# Mutating a nanobody against a putative lactoylglutathione lyase-related enzyme

Target, a putative bacterial enzyme related to lactoylglutathione lyase: MAKVLGVGGIFFKTQDAAALREWYARVLGLEISDWGMFFTPDMVKDKPGSGTVFSAFSADSDYFKPSEKEFMFNLIVDDMDGMLARAKEAGVWPVKQQEESYGRFAHIIDLEGRKIELWEPKPTPEQT

Starting nanobody, numbered sequentially along the chain: QVQLVESGGGLVQAGGSLRLSCAASGRTSSIRQMGWFRQAPGKERDIVAAILILVDFTYYADSVKGRFTISRDNAKNTVYLQMNSLKPEDTAVYYCNAISFDKATKKFYTSWGQGTQVTVSS

Co-folded model of the target and the binder:
Amino acid sequence: MAKVLGVGGIFFKTQDAAALREWYARVLGLEISDWGMFFTPDMVKDKPGSGTVFSAFSADSDYFKPSEKEFMFNLIVDDMDGMLARAKEAGVWPVKQQEESYGRFAHIIDLEGRKIELWEPKPTPEQT
Amino acid sequence: QVQLVESGGGLVQAGGSLRLSCAASGRTSSIRQMGWFRQAPGKERDIVAAILILVDFTYYADSVKGRFTISRDNAKNTVYLQMNSLKPEDTAVYYCNAISFDKATKKFYTSWGQGTQVTVSS
Repeated sequence: MAKVLGVGGIFFKTQDAAALREWYARVLGLEISDWGMFFTPDMVKDKPGSGTVFSAFSADSDYFKPSEKEFMFNLIVDDMDGMLARAKEAGVWPVKQQEESYGRFAHIIDLEGRKIELWEPKPTPEQT
Repeated sequence: QVQLVESGGGLVQAGGSLRLSCAASGRTSSIRQMGWFRQAPGKERDIVAAILILVDFTYYADSVKGRFTISRDNAKNTVYLQMNSLKPEDTAVYYCNAISFDKATKKFYTSWGQGTQVTVSS
């Protein structure tokens, strides 16, 4: 039987592509070319507990606030403290931070008002 | 280069109001975000409010939502912070910040003002 195997990409529009690419490079160290960025499985192979989530939130959820977009990005980071220090040097502070059993989270707002949830995964508990 | 000059700080009683101003000069057309930050004694600098220029979008720290309003006068390249219902916990040095994009160099730059003291007495 035919199956969907996963998320192959996320595509979105911007009012200023050059500024947006440089914002992501400066704030998050994400080197986005004019065609985008390709994340490979190898980039998270040493980060157990990582994965891709495809989920719908209820229409009355406020989890994406203050963003007014109907979506939110979740981006996996290897070192939350280092990532937030980079962002703060660029003038971008988190609006929320949270510690959970499956990882550490921080929320920032990008150049055009999109909410980004940064996620530092924690290892899944192993069977003994 | 962008220069930022804050004004409007001072001493006010709890429950009172103040309005801070931040005038931007220099290469102001390059500005993409302006914001207010504060640093209380013994604490790290933290965000208060920001305005995104491209999409005319504002956001706030949870501690000031409903009490503070950031606004911008596009013609004058000035942002304001209207601070109402002030509390002693709002006592801090308030800094204006701008993030600018230079299309020629394709680089972002961060500018800070000198800071203005806000003191809220009991």

All structures and effects described here were computed, and none has been confirmed by experiment.

## Trial 1: F57L

The predicted effect of F57L, in CDR2, was neutral. The phenylalanine had rested against target loop residues P66 and S67 and against G113. Leucine kept P66 and exchanged the other two for E68, while the binder's L52 lost touch with target E112. An aromatic ring seemed dispensable here, but with nothing gained, the starting design remained the baseline.

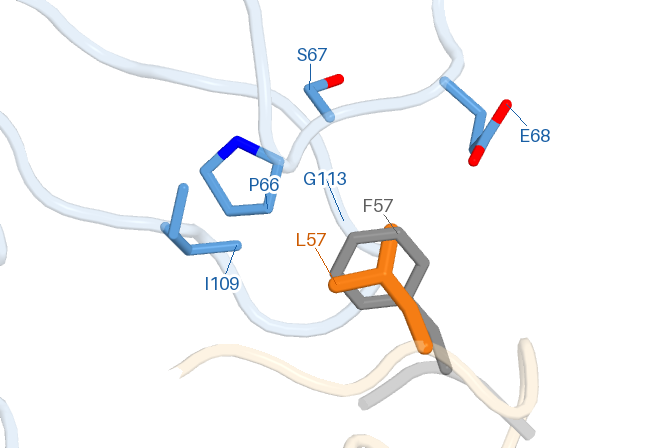
F57L near target P66, S67, E68 and G113, with the old side chain in gray, the new one in orange and the target in blue. Each close-up shows one of several predicted models, with close polar atoms joined by dashes; the text follows the consensus of the predictions, so the two can differ.

## Trial 2: F57Y

F57Y had a negative predicted effect. The variant could not be placed reliably, so there were no new contacts to compare with phenylalanine's against target P66, S67 and G113. Tyrosine adds only a hydroxyl; since leucine had been tolerated, the extra length or polarity may have been the trouble.

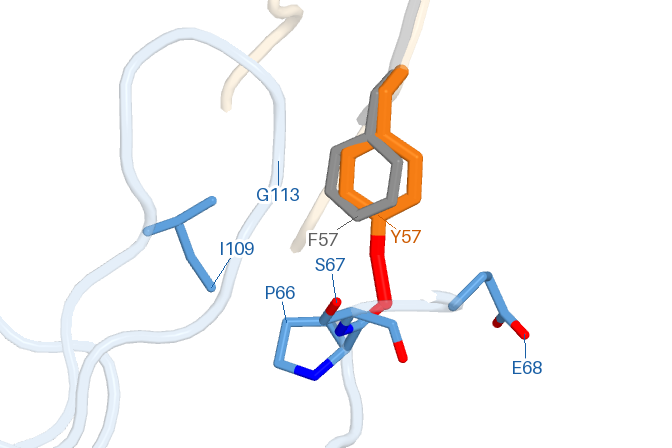
F57Y beside target P66, S67, E68 and G113.

## Trial 3: F108K

For F108K, in CDR3, the predicted effect was strongly negative. F108 had lain against A19, E22, W23 and R26 of a target helix and against L111, with a backbone hydrogen bond to R26. Lysine left the binding mode uncertain. Its charge probably suited this partly nonpolar surface poorly, particularly next to the positive R26.

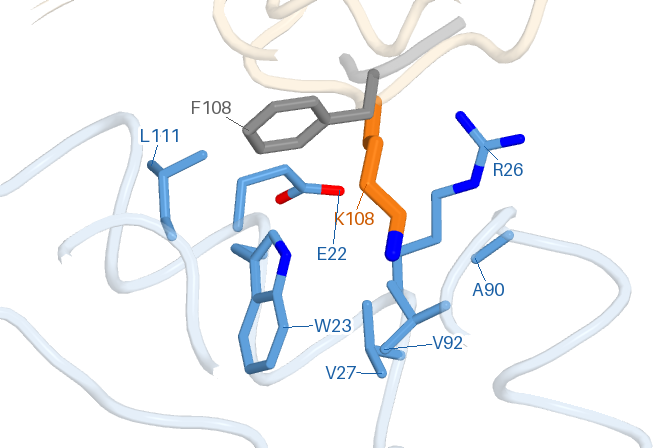
F108K, with the variant superposed on the earlier design's pose, near target E22, W23, R26 and L111.

## Trial 4: K103R

K103R, also in CDR3, was neutral in its predicted effect. Lysine had only grazed the target's D16, whereas arginine formed a salt bridge with it. The new pair brought no advantage, perhaps because charges at the edge of an interface are already well satisfied by water.

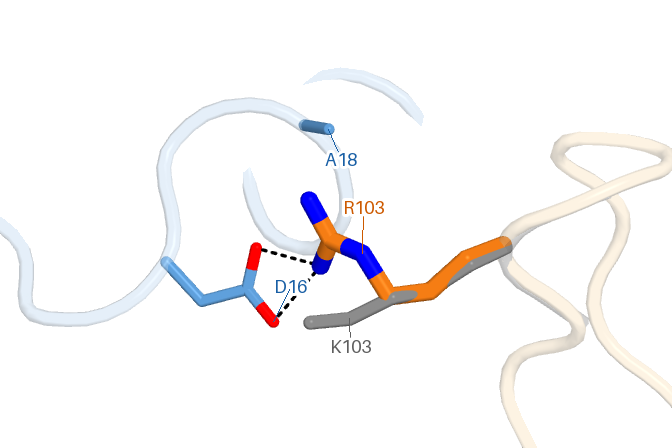
K103R alongside target D16 and A18.

## Trial 5: Y59N

With Y59N, in CDR2, the predicted effect was negligible. Tyrosine had covered target P66, V95 and I109; asparagine instead lay against W93 and hydrogen-bonded to its backbone, and the nanobody shifted.

The binder's Q33 gained a hydrogen bond to the backbone of target G91, A50 met W93, and V55 met G113. In exchange, binder F37 and R45 lost their hold on W93, and L52 left E112. Gains and losses apparently balanced, and the baseline stayed.

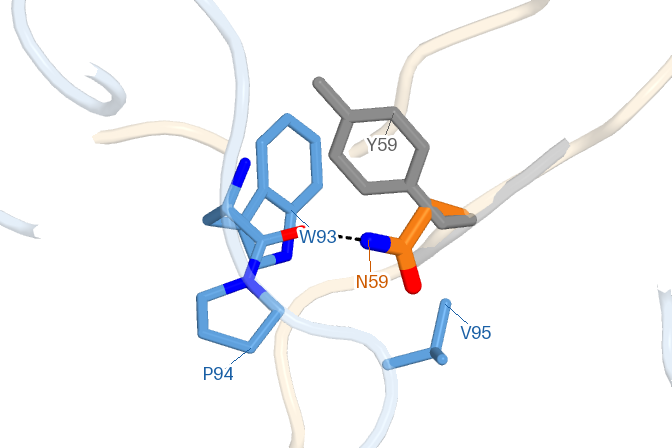
Y59N, with the old binder superposed on the new pose, near target W93, P94 and V95.

## Trial 6: F108R

The predicted effect of F108R was strongly negative. No dependable pose emerged to replace the one in which phenylalanine covered the target helix and L111. Arginine might in principle have paired with target E22, but together with the lysine result, this suggested that the site needed nonpolar packing more than a positive charge.

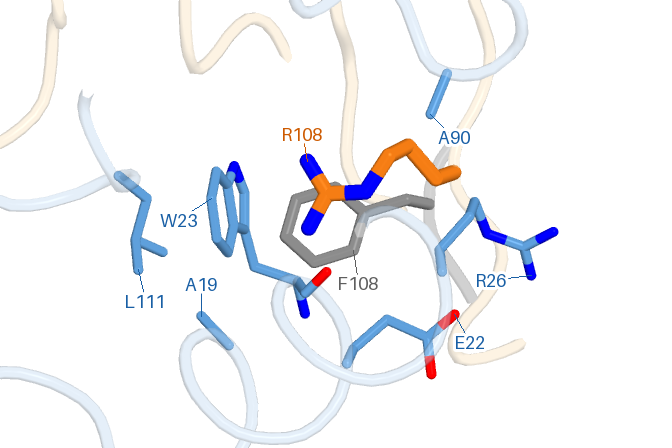
F108R among target A19, E22, W23, R26 and L111.

## Trial 7: V55R

V55R, in CDR2, gave a negative predicted effect. Valine had packed against the target's E112, and the arginine variant had no trustworthy placement. A neighbouring glutamate does not guarantee a salt bridge, and the long, charged side chain may not have fitted where a compact one had.

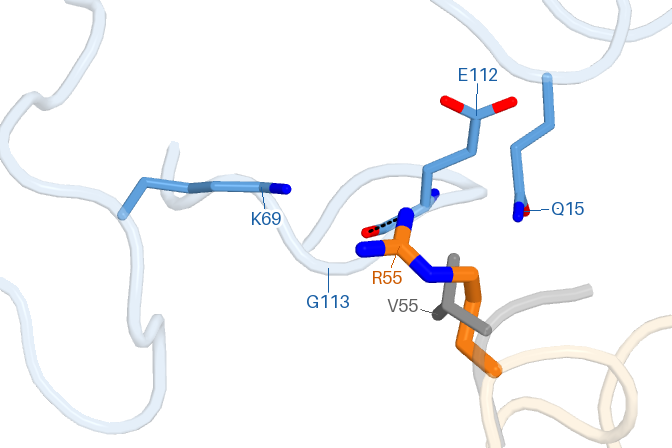
V55R with target Q15, K69, E112 and G113.

## Trial 8: Y59V

For Y59V the predicted effect was strongly negative, and the pose became uncertain. Valine was probably too short to span target P66, V95 and I109 as tyrosine had. Asparagine was also small, but it had found a backbone hydrogen bond in a shifted pose, an option that valine's side chain lacks.

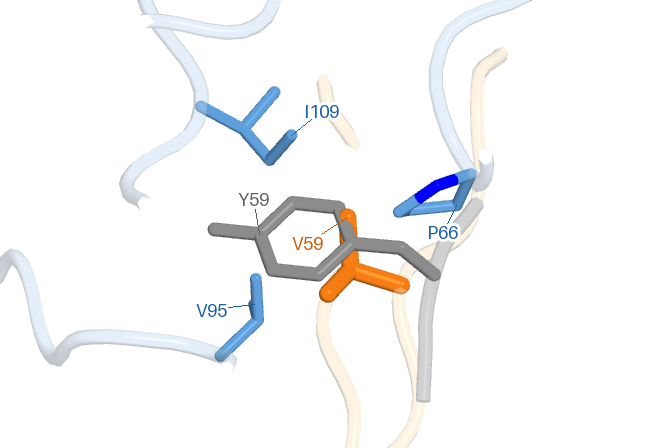
Y59V facing target P66, V95 and I109.

## Trial 9: T110W

T110W, in CDR3, came out negative in the prediction. Threonine had hydrogen-bonded to the target's R26, while the tryptophan variant settled into no convincing pose. The large indole may have been too bulky for the space, although there were no reliable contacts to confirm this.

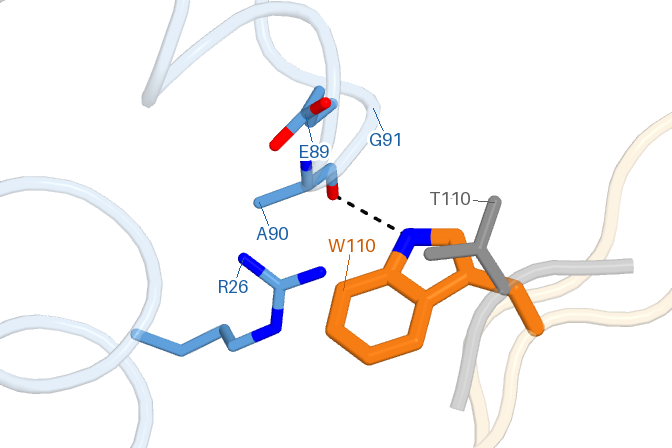
T110W near target R26, E89, A90 and G91.

## Trial 10: R32H

The predicted effect of R32H, in CDR1, was neutral. Arginine had leaned on target L111, whereas histidine only brushed A19, and the binder's F108 also lost its contact with L111. Those particular contacts seemed to contribute little. With no improvement, R32 stayed.

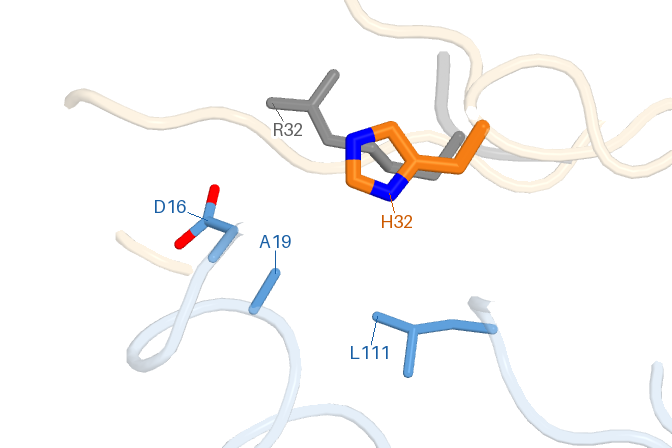
R32H beside target D16, A19 and L111.

## Trial 11: F108L

F108L had a strongly positive predicted effect. Leucine kept the packing against target E22, W23 and R26 and the backbone hydrogen bond to R26, while giving up phenylalanine's contacts with A19 and L111.

A shorter list of contacts does not itself explain the gain. Possibly the smaller, more adaptable side chain sat more comfortably against the helix, while preserving the nonpolar character that lysine and arginine had disrupted. This variant became the baseline.

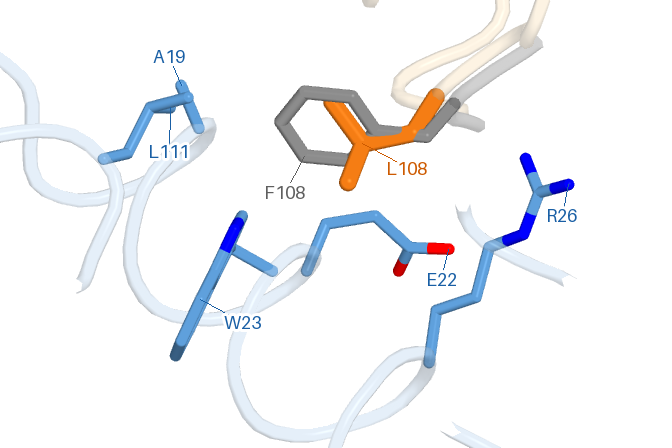
F108L against target A19, E22, W23, R26 and L111.

## Trial 12: Y59N

On the F108L baseline, the predicted effect of Y59N was strongly negative. Asparagine again traded target P66, V95 and I109 for packing and a hydrogen bond at W93, and the pose shifted. Binder Q33, A50 and V55 gained the same contacts as before, and F37 and R45 again let go of W93; this time L52 lost target L111.

The contacts did not clearly account for the different outcome. Perhaps the shifted arrangement could match the starting design but could not preserve the benefit of L108.

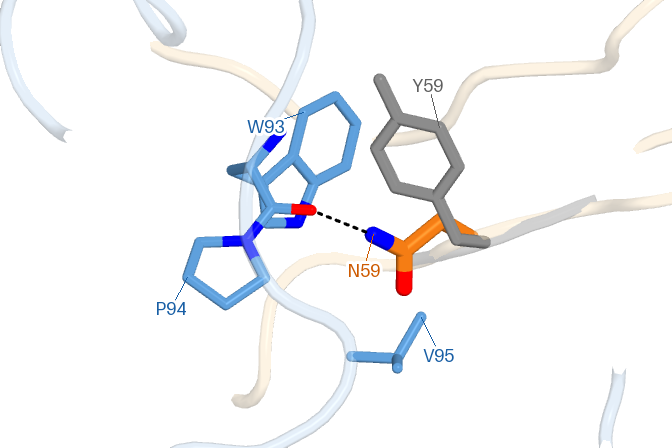
Y59N, with the old binder overlaid on the new pose, beside target W93, P94 and V95.

## Trial 13: L52V

Shortening a CDR2 side chain with L52V had a negative predicted effect. Leucine had touched both L111 and E112 in a target loop, but valine reached only E112. The binder's Q33 picked up L111 and a hydrogen bond to the backbone of target D110. However, binder V55, F57 and I99 lost contacts with E112, E68 and G91, respectively, suggesting that leucine's reach helped seat the surrounding interface.

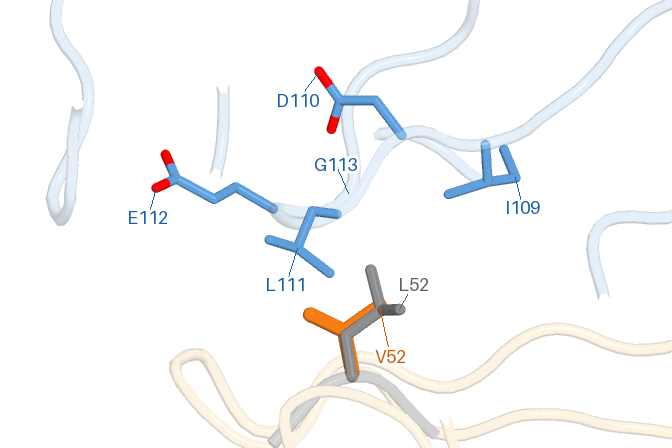
L52V next to target D110, L111 and E112.

## Trial 14: F57L

F57L, now combined with F108L, was neutral in its predicted effect. Phenylalanine in this baseline touched target P66, E68 and G113; leucine retained only E68, and binder L52 again lost E112. The position apparently tolerated a smaller nonpolar residue in both backgrounds, but F57 was kept.

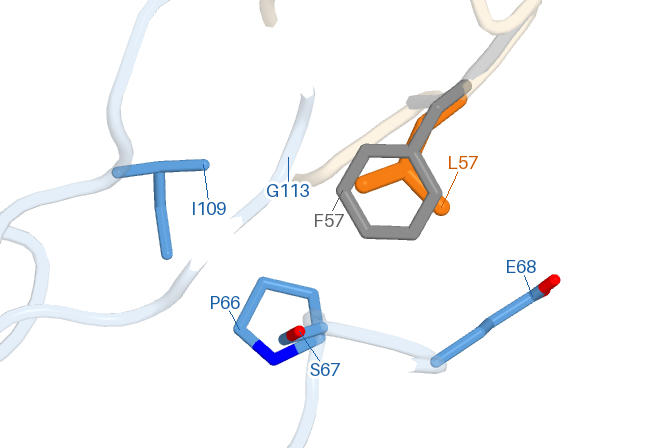
F57L near target P66, E68 and G113.

## Trial 15: F101L

For F101L, in CDR3, the predicted effect was strongly negative. The ring had spread over A18, A19 and E22 of the target helix, whereas leucine touched only A19. The binder's T110 also lost a hydrogen bond to the backbone of target A90. Small alanines leave a fairly flat helical face, which probably suited a broad ring, so the substitution that helped at position 108 did not transfer.

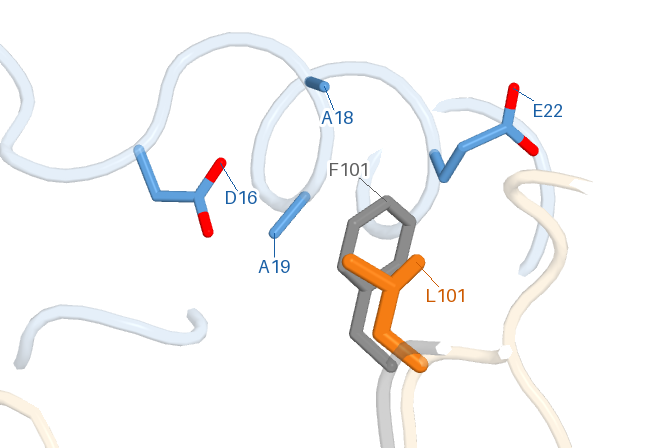
F101L over target A18, A19 and E22.

## Trial 16: K103R

K103R made no appreciable predicted difference on the F108L baseline. Here lysine had no consistent contact with the target, and arginine only skimmed D16. The earlier salt bridge did not recur, which fitted a peripheral role for this position.

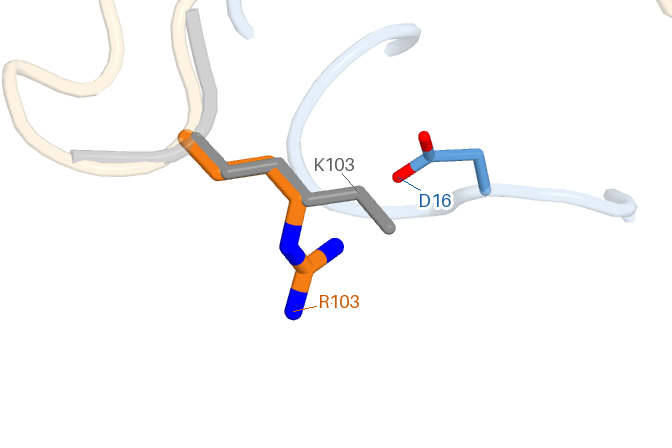
K103R near target D16.

## Trial 17: T110V

The predicted effect of T110V was positive. In this baseline, threonine packed against target A90 and hydrogen-bonded to its backbone; valine kept only the packing. The two are nearly the same shape, with a methyl replacing the hydroxyl, so the hydrogen bond may not have repaid the cost of stripping water from a polar group. Unlike tryptophan, valine added almost no bulk. F108L/T110V became the baseline.

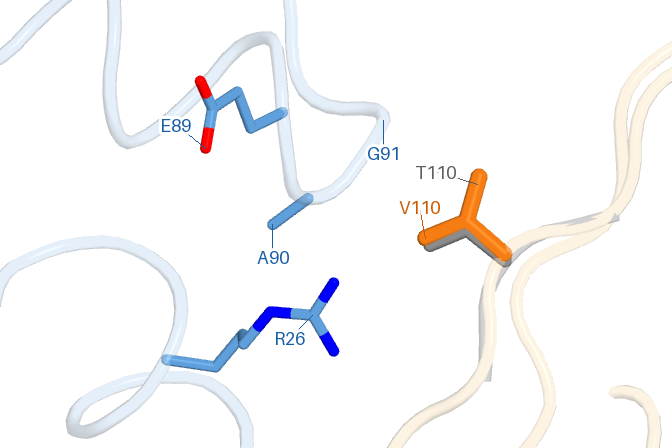
T110V beside target R26, E89, A90 and G91.

## Trial 18: L108V

L108V produced a negative predicted effect. Valine preserved the packing against target E22 and R26 and the backbone hydrogen bond to R26, but no longer reached W23. Leucine's extra length therefore seemed to matter, and L108 was retained.

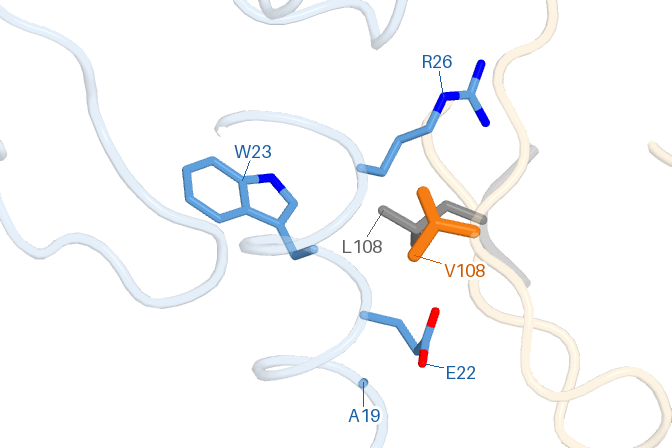
L108V facing target A19, E22, W23 and R26.

## The resulting design

The best design was F108L/T110V, with a strongly positive predicted effect relative to the start and a confidently modelled interface.

Its sequence: QVQLVESGGGLVQAGGSLRLSCAASGRTSSIRQMGWFRQAPGKERDIVAAILILVDFTYYADSVKGRFTISRDNAKNTVYLQMNSLKPEDTAVYYCNAISFDKATKKLYVSWGQGTQVTVSS

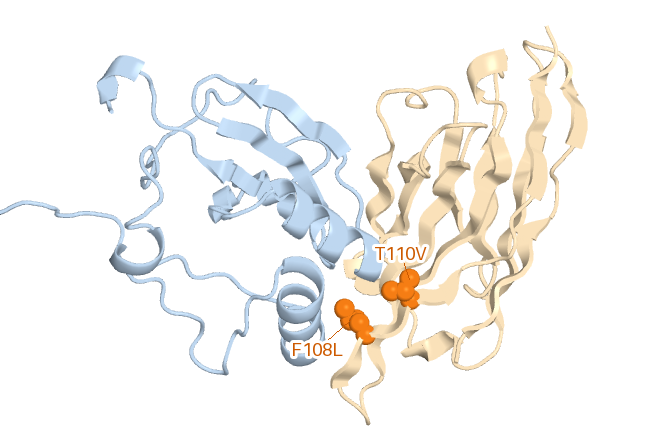
The whole final complex, with the target in pale blue, the binder in pale orange and the F108L/T110V side chains as orange spheres.

## What this target wants from a binder

The predictions favored nonpolar side chains of well-matched size, especially in CDR3. Against the target helix spanning A18 to R26, they preferred a broad ring at binder position 101 and leucine at 108, which reached W23 while its backbone bonded to R26. At 110, a compact valine against target A90 did best.

In CDR2, they favored L52 against target L111 and E112, V55 against E112, and Y59 across P66, V95 and I109. Position 57 accepted phenylalanine or leucine. Binder framework residues F37, R45, I47 and W112 gathered around target W93, I99 touched G91, and R32 formed a salt bridge with D16 in the final model. The framework positions and I99 were never mutated, and the substitutions tried at 32 and 103 made little difference.

The predictions disfavored positive charge at binder positions 108 and 55, tyrosine at 57 and tryptophan at 110. They also argued against shortening L52, Y59, F101 or L108. Overall, they favored a close nonpolar fit over additional polar contacts.